Researcher: How does an antibody grip a site where exposed strand backbone runs between a cluster of positive charges and a partly hydrophobic patch? That is the problem posed by this DUF3906 domain-containing protein from Bacillales.

The target sequence: MQLYRFEAVIEGEVIHIIIAAQDDNEAFRLVDVELEKHYLRMPEIEDLSLYEKRRIQKGGGYVIQGQETML

The starting Fv: VH: QVQLVQSGAEVKKPGASVKVSCKASGYTFTDHGINWVRQATGQGLEWMGWMDPDDGDTGYAQKFQGRVTMTRNTSISTAYMELSSLRSEDTAVYYCARGMGPAGYIFDYALDVWGQGTTVTVSS VL: QSVLTQPPSVSAAPGQKVTISCSGSSSNIGGYPVYWYQQLPGTAPKLLIYSNNKRPSGIPDRFSGSKSGTSATLGITGLQTGDEADYYCGTGDLRLNGDLVFGGGTKLTVL

Computed backbone of the complex, before any changes:
């Protein structure tokens, strides 16, 4: 089981997607599943890349800086 | 000061094994993954596998599965790559290379420090 | 089998700009970060670019990288005779469960 961090470009913005999966093929498939759950209509994905993959059994995570919604 | 120093050149007969060492200095050995990459004379680079020095976990390229073993001795900050059942097409320079990111990352291919290379010649 | 295609050679005069292409597919460049390595004659490879377009410390900004779709490009401006080397692209490939694959390499000659 690995922890994956993808970056997708959707409407010009970078969206971070965190997936727990057994291998890369499952991880890429689950990206689509999670995006379909998140959006009412599946958006056009301008780019999707896997940037980080790490072993969960050693503990760990990713710091994700969210987009500011209000100032 | 971050450095990987490899063992010397080897001449082997077909069917033998070779074990190349890679001694790390200037950083905490268990904090970064070690990759092994080879290059036949006048040819391109070929990735062989990855080893996490912290717990000894490995991932091997399919081509080498069953013939390669990557290990380490953390007390002397040294990684090893052993290739068995050698053939003439295994004649190459073998490099160890460190991943830039923390050792838990399975495919950190930002290989920021390389050993000097070890020439292995397989001939009858 | 690797499917990363690079031109076998490129050349340009000192002070000029050159680009080196790396063509792949949706299974590699399309989904994985691209890396570039320089290999000077008789030496080990050296990391030039990681994560498509980032430079490690000590690499001057006249080296640049980019990726679009299933292709990547290394750009070198202000060419120097010391830039004569072989240049390799590398990336993960989904068909090999994320294993690193390299392009065939490009020999840069500075005339």
């Amino acid at each position: 089981m690995q922890l994956y961090r993808f970056e997708a470009v959707i409407e010009g913005e970078v969206i971070h997607i965190i997936i727990a999966a057994q291998d890369d093929n499952e991880a890429f498939r689950l990206v689509d599943v999670e995006l379909e759950k998140h959006y009412l209509r599946m958006p056009e994905i301008e780019d999707l890349s896997l940037y980080e993959k790490r072993r969960i059994q050693k503990g760990g995570g990713y710091v994700i800086q969210g987009q500011e919604t209000m100032l | 000061q971050v450095q990987l120093v490899q063992s010397g050149a080897e001449v082997k007969k077909p069917g033998a094994s070779v074990k190349v060492s890679c001694k790390a200095s200037g950083y905490t050995f268990t904090d970064h993954g070690i990759n092994w990459v080879r290059q036949a004379t006048g040819q391109g680079l070929e990735w062989m596998g990855w080893m996490d020095p912290d717990d000894g976990d490995t991932g091997y390229a399919q081509k080498f599965q069953g013939r390669v073993t990557m290990t380490r001795n953390t007390s002397i900050s040294t990684a090893y790559m052993e290739l068995s059942s050698l053939r003439s097409e295994d004649t190459a320079v073998y490099y160890c290379a460190r991943g830039m990111g923390p050792a838990g990352y399975i495919f950190d291919y930002a290989l920021d420090v390389w050993g000097q290379g070890t020439t292995v010649t397989v001939s009858s | 089998q690797s499917v990363l295609t690079q031109p076998p050679s490129v050349s340009a005069a000192p002070g000029q700009k050159v680009t080196i292409s790396c063509s792949g597919s949706s299974s590699n460049i399309g989904g994985y970060p691209v890396y570039w390595y320089q290999q000077l004659p008789g030496t080990a490879p050296k990391l030039l670019i990681y994560s498509n377009n980032k430079r490690p410390s000590g690499i001057p900004d006249r080296f640049s990288g980019s990726k679009s779709g299933t292709s990547a490009t290394l750009g070198i401006t202000g060419l120097q005779t010391g830039d004569e080397a072989d240049y390799y692209c590398g990336t993960g490939d989904l068909r090999l469960n994320g294993d690193l694959v390299f392009g065939g390499g490009t020999k840069l000659t500075v005339l």

Modeller: Every structure here, and every effect of a sequence change, is computed rather than measured. Numbering is sequential along each chain; binder residues carry VH or VL, and the rest are the target's. At the start, CDR-H2 aspartates meet target R55 and K58, CDR-H3 pairs with the backbone of K53 and R55, and the light chain covers D24, N25, F28 and S49 to Y51. Each design is compared with the parent sequence, the best so far.

Researcher: VL Y32, in CDR-L1, hydrogen-bonds to target D24 and rests against F28 and L50. Rate VL Y32K: helps, hurts, or neutral?

Modeller: It hurts predicted binding greatly, so the tyrosine stays. No reliable pose emerges, leaving the new contacts unknown. Lysine probably cannot replace a ring that both covers hydrophobic surface and positions a hydroxyl.

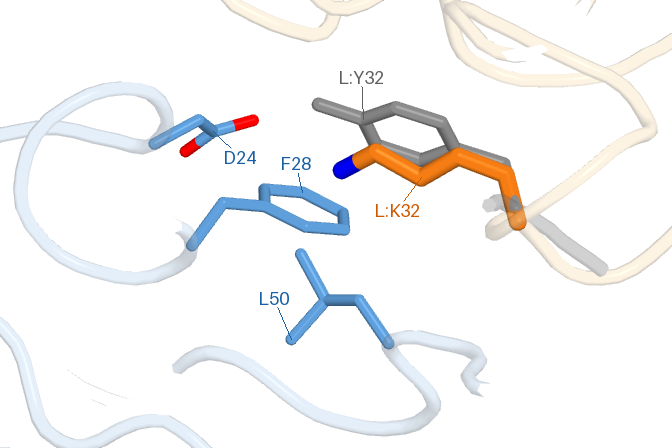
VL Y32K is laid onto the earlier pose near target D24, F28 and L50, with the old side chain gray, the new one orange and target residues blue. Throughout, dashed lines are the polar contacts of just the one model drawn; the text follows the consensus of the predictions, so the two can differ.

Researcher: VH G101, in CDR-H3, has no steady contact, while VL G31, in CDR-L1, makes a backbone hydrogen bond with target L50. Does combining VH G101Q and VL G31K hurt binding?

Modeller: No, it is predicted to help, and this becomes the parent sequence. VL K31 keeps the backbone bond and adds contact with target F28, plausibly through its methylene groups. VH Q101 finds no steady partner here, but neither substitution can be credited alone.

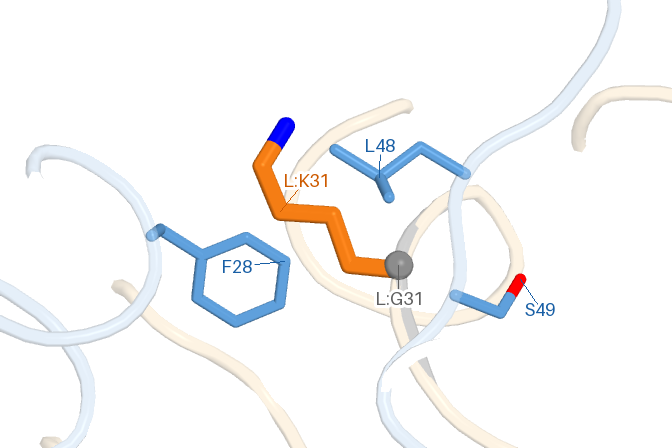
VL G31K is shown with target F28, L48 and S49.

Researcher: VL L94, in CDR-L3, lies against target D24, N25 and F28. Gain, loss or no change from VL L94F?

Modeller: A predicted loss, so leucine stays. Phenylalanine touches the same residues, and the contacts don't explain the drop. Perhaps the larger, rigid ring fits this helix less comfortably.

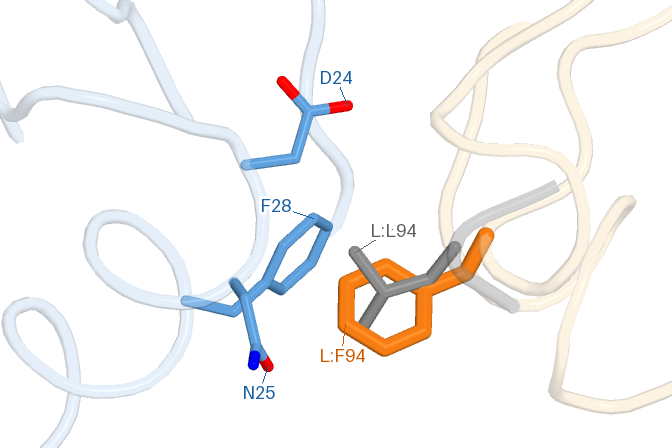
VL L94F is shown with target D24, N25 and F28.

Researcher: Return to VL Y32, with its bond to target D24 and its ring against F28 and L50. If the binder carried VL Y32L, would binding get stronger?

Modeller: No, it is predicted to weaken sharply, and the design is dropped. Again there is no trustworthy pose. Since lysine also fails, neither charge nor hydrophobicity alone seems to replace tyrosine, although its ring and hydroxyl are not tested separately.

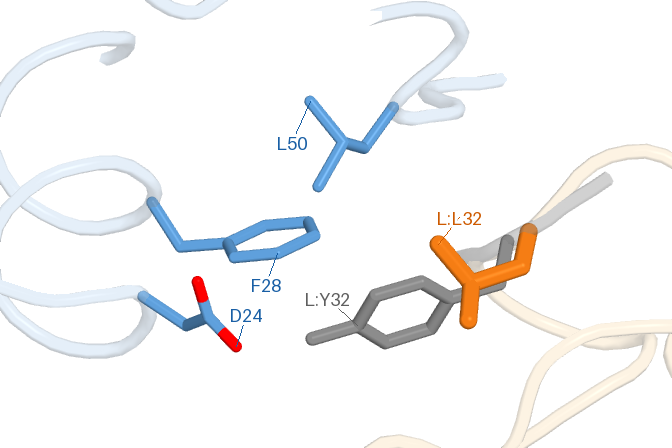
VL Y32L is shown with target D24, F28 and L50.

Researcher: In CDR-H3, VH G104 pairs with the backbone of target R55, and VH F107 touches Y51 and K53. Do VH G104M and VH F107Y together reduce the binder's hold?

Modeller: No, the modelled hold is about the same, and neither is kept. VH M104 retains the backbone bond and reaches target R54, while VH Y107 meets L50 and K53. Elsewhere, VH Y105 loses its hydrogen bond to E52, and VL Y32 its contact with F28. Gains and losses may cancel.

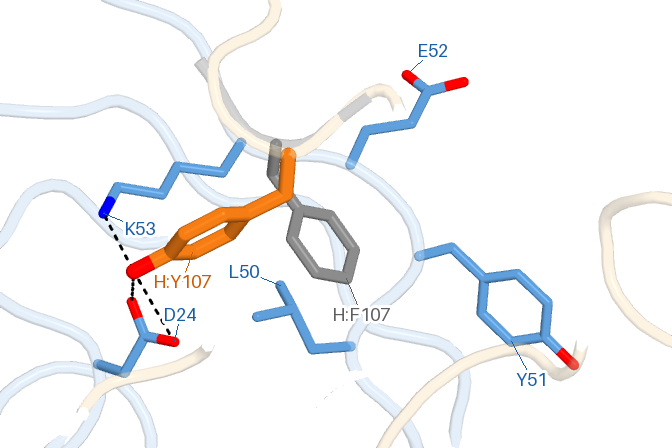
VH F107Y is shown with target D24, L50, Y51, E52 and K53.

Researcher: VH D57, in CDR-H2, lies against target R55 and forms a salt bridge with it. Does VH D57F render the binder less effective?

Modeller: No, more effective in the prediction, and it joins the parent sequence. The salt bridge goes, as does the contact between VL P33 and target L50, but phenylalanine still rests on R55. Aromatic rings can stack favorably against arginine, which may be worth more here than another charge, since VH D52 and VH D55 already pair with it.

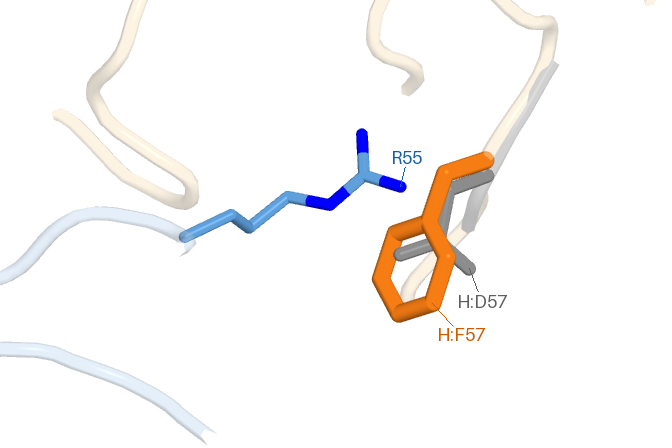
VH D57F is shown with target R55.

Researcher: VH G104 now hydrogen-bonds through its backbone to target R54 as well as R55. Rate VH G104V: helps, hurts, or neutral?

Modeller: Neutral, as computed, so glycine stays. Valine keeps the R55 backbone bond and trades the R54 bond for packing. The main chain seems to matter more here than the side chain.

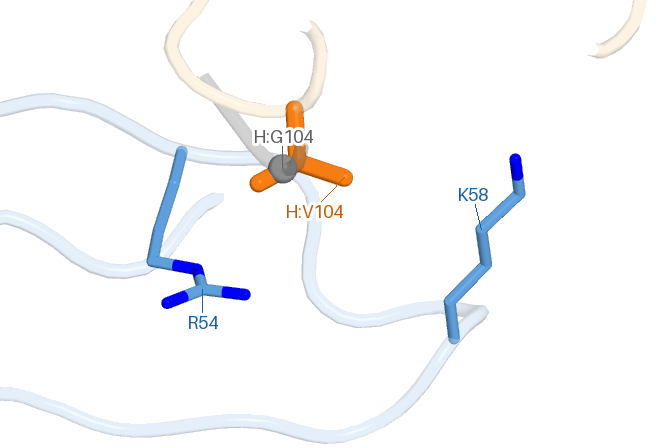
VH G104V is shown with target R54 and K58.

Researcher: VH D55, in CDR-H2, forms a salt bridge with target R55. Gain, loss or no change from VH D55G?

Modeller: A loss in predicted binding, so aspartate stays. Glycine makes no lasting contact, and VH D54 stops packing against target K58. New contacts from VH D52 to R55 and VL P33 to L50 do not compensate. The missing charge is the likely cause, perhaps along with a looser loop.

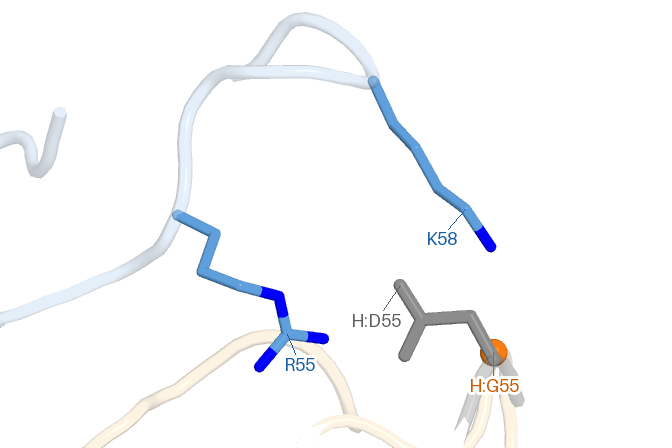
VH D55G is shown with target R55 and K58.

Researcher: VH D52, in the same loop, forms salt bridges with both target R55 and K58. If the binder carried VH D52Y, would binding get stronger?

Modeller: No, it is expected to weaken, and the parent sequence stands. Tyrosine only grazes R55, and VH D54 loses its packing against K58, though VH F107 gains contact with target Y51 and VL P33 with L50. A ring apparently cannot replace a carboxylate serving two positive charges.

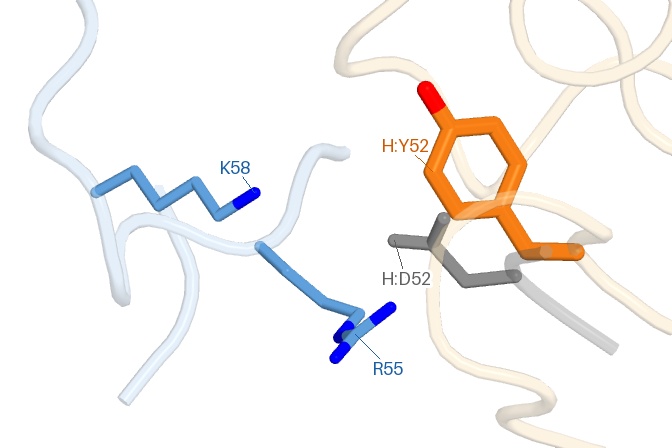
VH D52Y is shown with target R55 and K58.

Researcher: Back at VH G104, whose backbone bonds to target R54 and R55, does VH G104Y hurt binding?

Modeller: No, predicted binding is essentially unchanged, and glycine is retained. Tyrosine keeps the bond to R54 but loses the one to R55. Even that backbone pairing therefore looks dispensable, and the position seems to accept bulk without profiting from it.

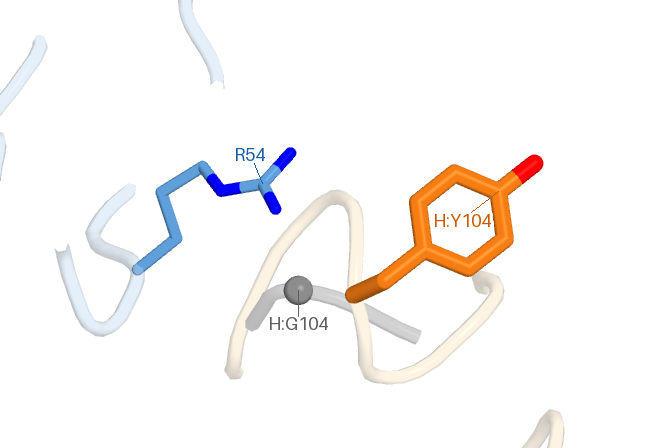
VH G104Y is shown with target R54.

Researcher: VH Y105, in CDR-H3, hydrogen-bonds to target E52 and nestles against E52, R54 and Y62. Does VH Y105L loosen the hold?

Modeller: No, the computed hold is much the same, and the parent sequence is unchanged. Leucine keeps only the R54 contact. The tyrosine's other interactions may add little net benefit, since an exposed hydrogen bond often just replaces one to water.

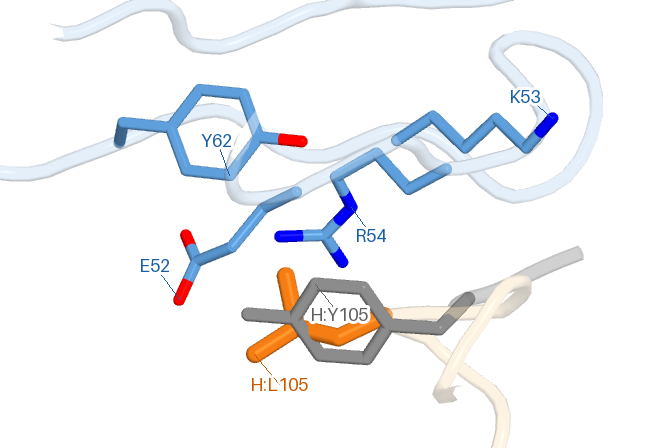
VH Y105L is shown with target E52, K53, R54 and Y62.

Researcher: VL G30, in CDR-L1, only brushes target L48 and S49. Does VL G30S make the binder less effective?

Modeller: No, about equally effective by prediction, and it is not carried forward. Serine gains a backbone hydrogen bond with S49, which is probably worth little at the rim of the interface.

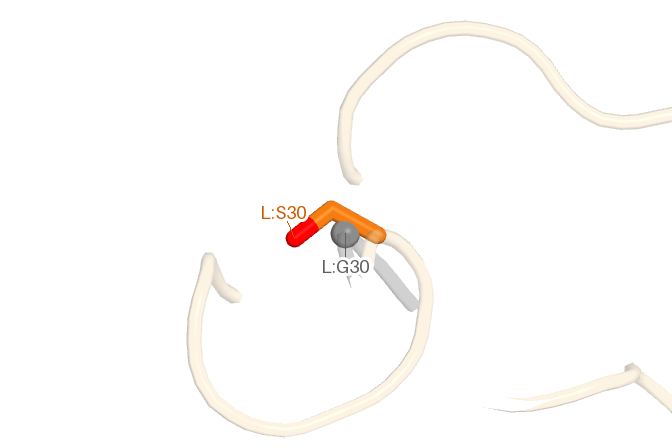
VL G30S is shown with no target residue close enough to be drawn.

Researcher: VL P33, also in CDR-L1, sits against target Y51. Rate VL P33Y: helps, hurts, or neutral?

Modeller: It hurts modelled binding severely, so proline stays. Tyrosine still touches Y51 and adds a hydrogen bond to target E7, but VL N52, in CDR-L2, loses its bond to Y51. The large ring may disturb the fit there, or the loop may miss a compact, conformationally restricted residue.

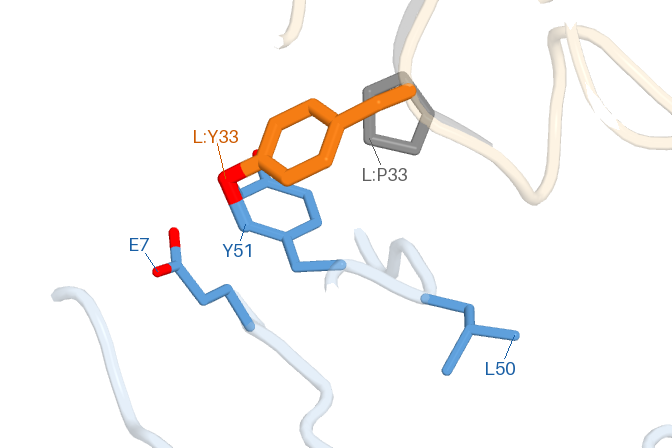
VL P33Y is shown with target E7, L50 and Y51.

Researcher: VH F107 now leans only on target K53. Gain, loss or no change from VH F107G?

Modeller: A predicted gain, making this the parent sequence. Glycine has no steady contact; VL P33 regains target L50, while VH I106 loses R54. The contacts don't clearly explain the improvement. Removing the ring may let CDR-H3 and the neighboring light chain settle more easily.

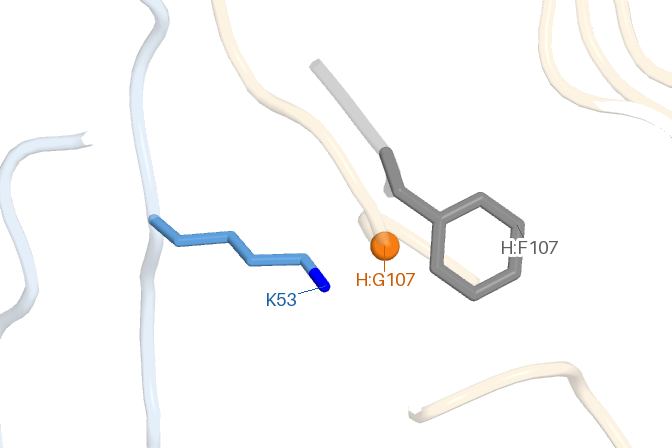
VH F107G is shown with target K53.

Researcher: VL P33 now touches target L50 and Y51, and VL L94 still covers D24, N25 and F28. With VL P33V and VL L94S together, would binding get stronger?

Modeller: No, predicted binding stays about the same, and neither is adopted. Valine keeps only Y51, while serine exchanges leucine's packing for a backbone hydrogen bond with N25. Both positions may tolerate smaller residues better than aromatic ones, though the pairing could hide opposing effects.

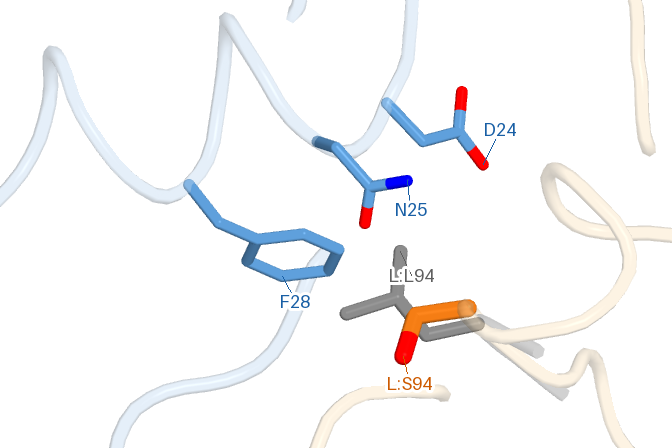
VL L94S is shown with target D24, N25 and F28.

Researcher: Which design comes out best overall?

Modeller: The one carrying VH D57F, VH G101Q, VH F107G and VL G31K. It is predicted to bind far better than the start, with a confidently modelled interface in which VH Q101 now touches and hydrogen-bonds to target E52.

Its sequence: VH: QVQLVQSGAEVKKPGASVKVSCKASGYTFTDHGINWVRQATGQGLEWMGWMDPDDGFTGYAQKFQGRVTMTRNTSISTAYMELSSLRSEDTAVYYCARGMQPAGYIGDYALDVWGQGTTVTVSS VL: QSVLTQPPSVSAAPGQKVTISCSGSSSNIGKYPVYWYQQLPGTAPKLLIYSNNKRPSGIPDRFSGSKSGTSATLGITGLQTGDEADYYCGTGDLRLNGDLVFGGGTKLTVL

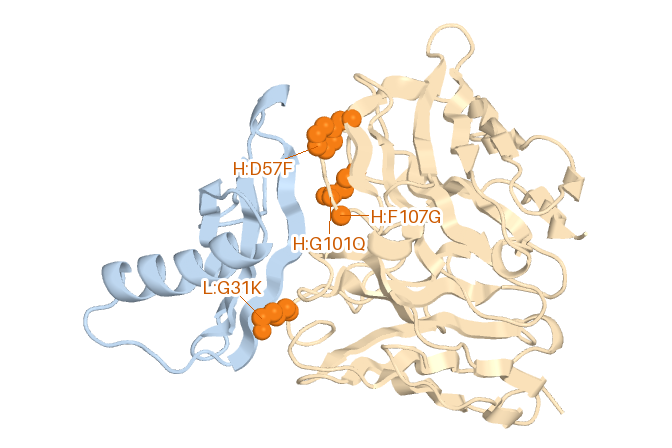
The whole final complex is shown with the target pale blue, the binder pale orange and side chains that differ from the start as orange spheres.

Researcher: What does this target want from a binder?

Modeller: Around target R55 and K58, the predictions favor aspartates at VH 52 and VH 55, with phenylalanine at VH 57. Across the site, they strongly favor tyrosine at VL 32, against target D24 and L50, and prefer non-aromatic residues such as VL P33 and VL L94. VL K31 and VH Q101 are favored as a pair, and glycine beats phenylalanine at VH 107.

Backbone bonds from VH I106 to target K53 and from VL K31 to L50 line the strand. VH D54, VL N52 and framework VL K67 add polar contacts to target K58, Y51 and S49 respectively, though no substitution tests them. VH 104, VH 105 and VL 30 tolerate the changes tried without benefit.

The predictions argue against replacing VL Y32, removing the charge at VH 52 or VH 55, and putting large rings at VL 33 or VL 94.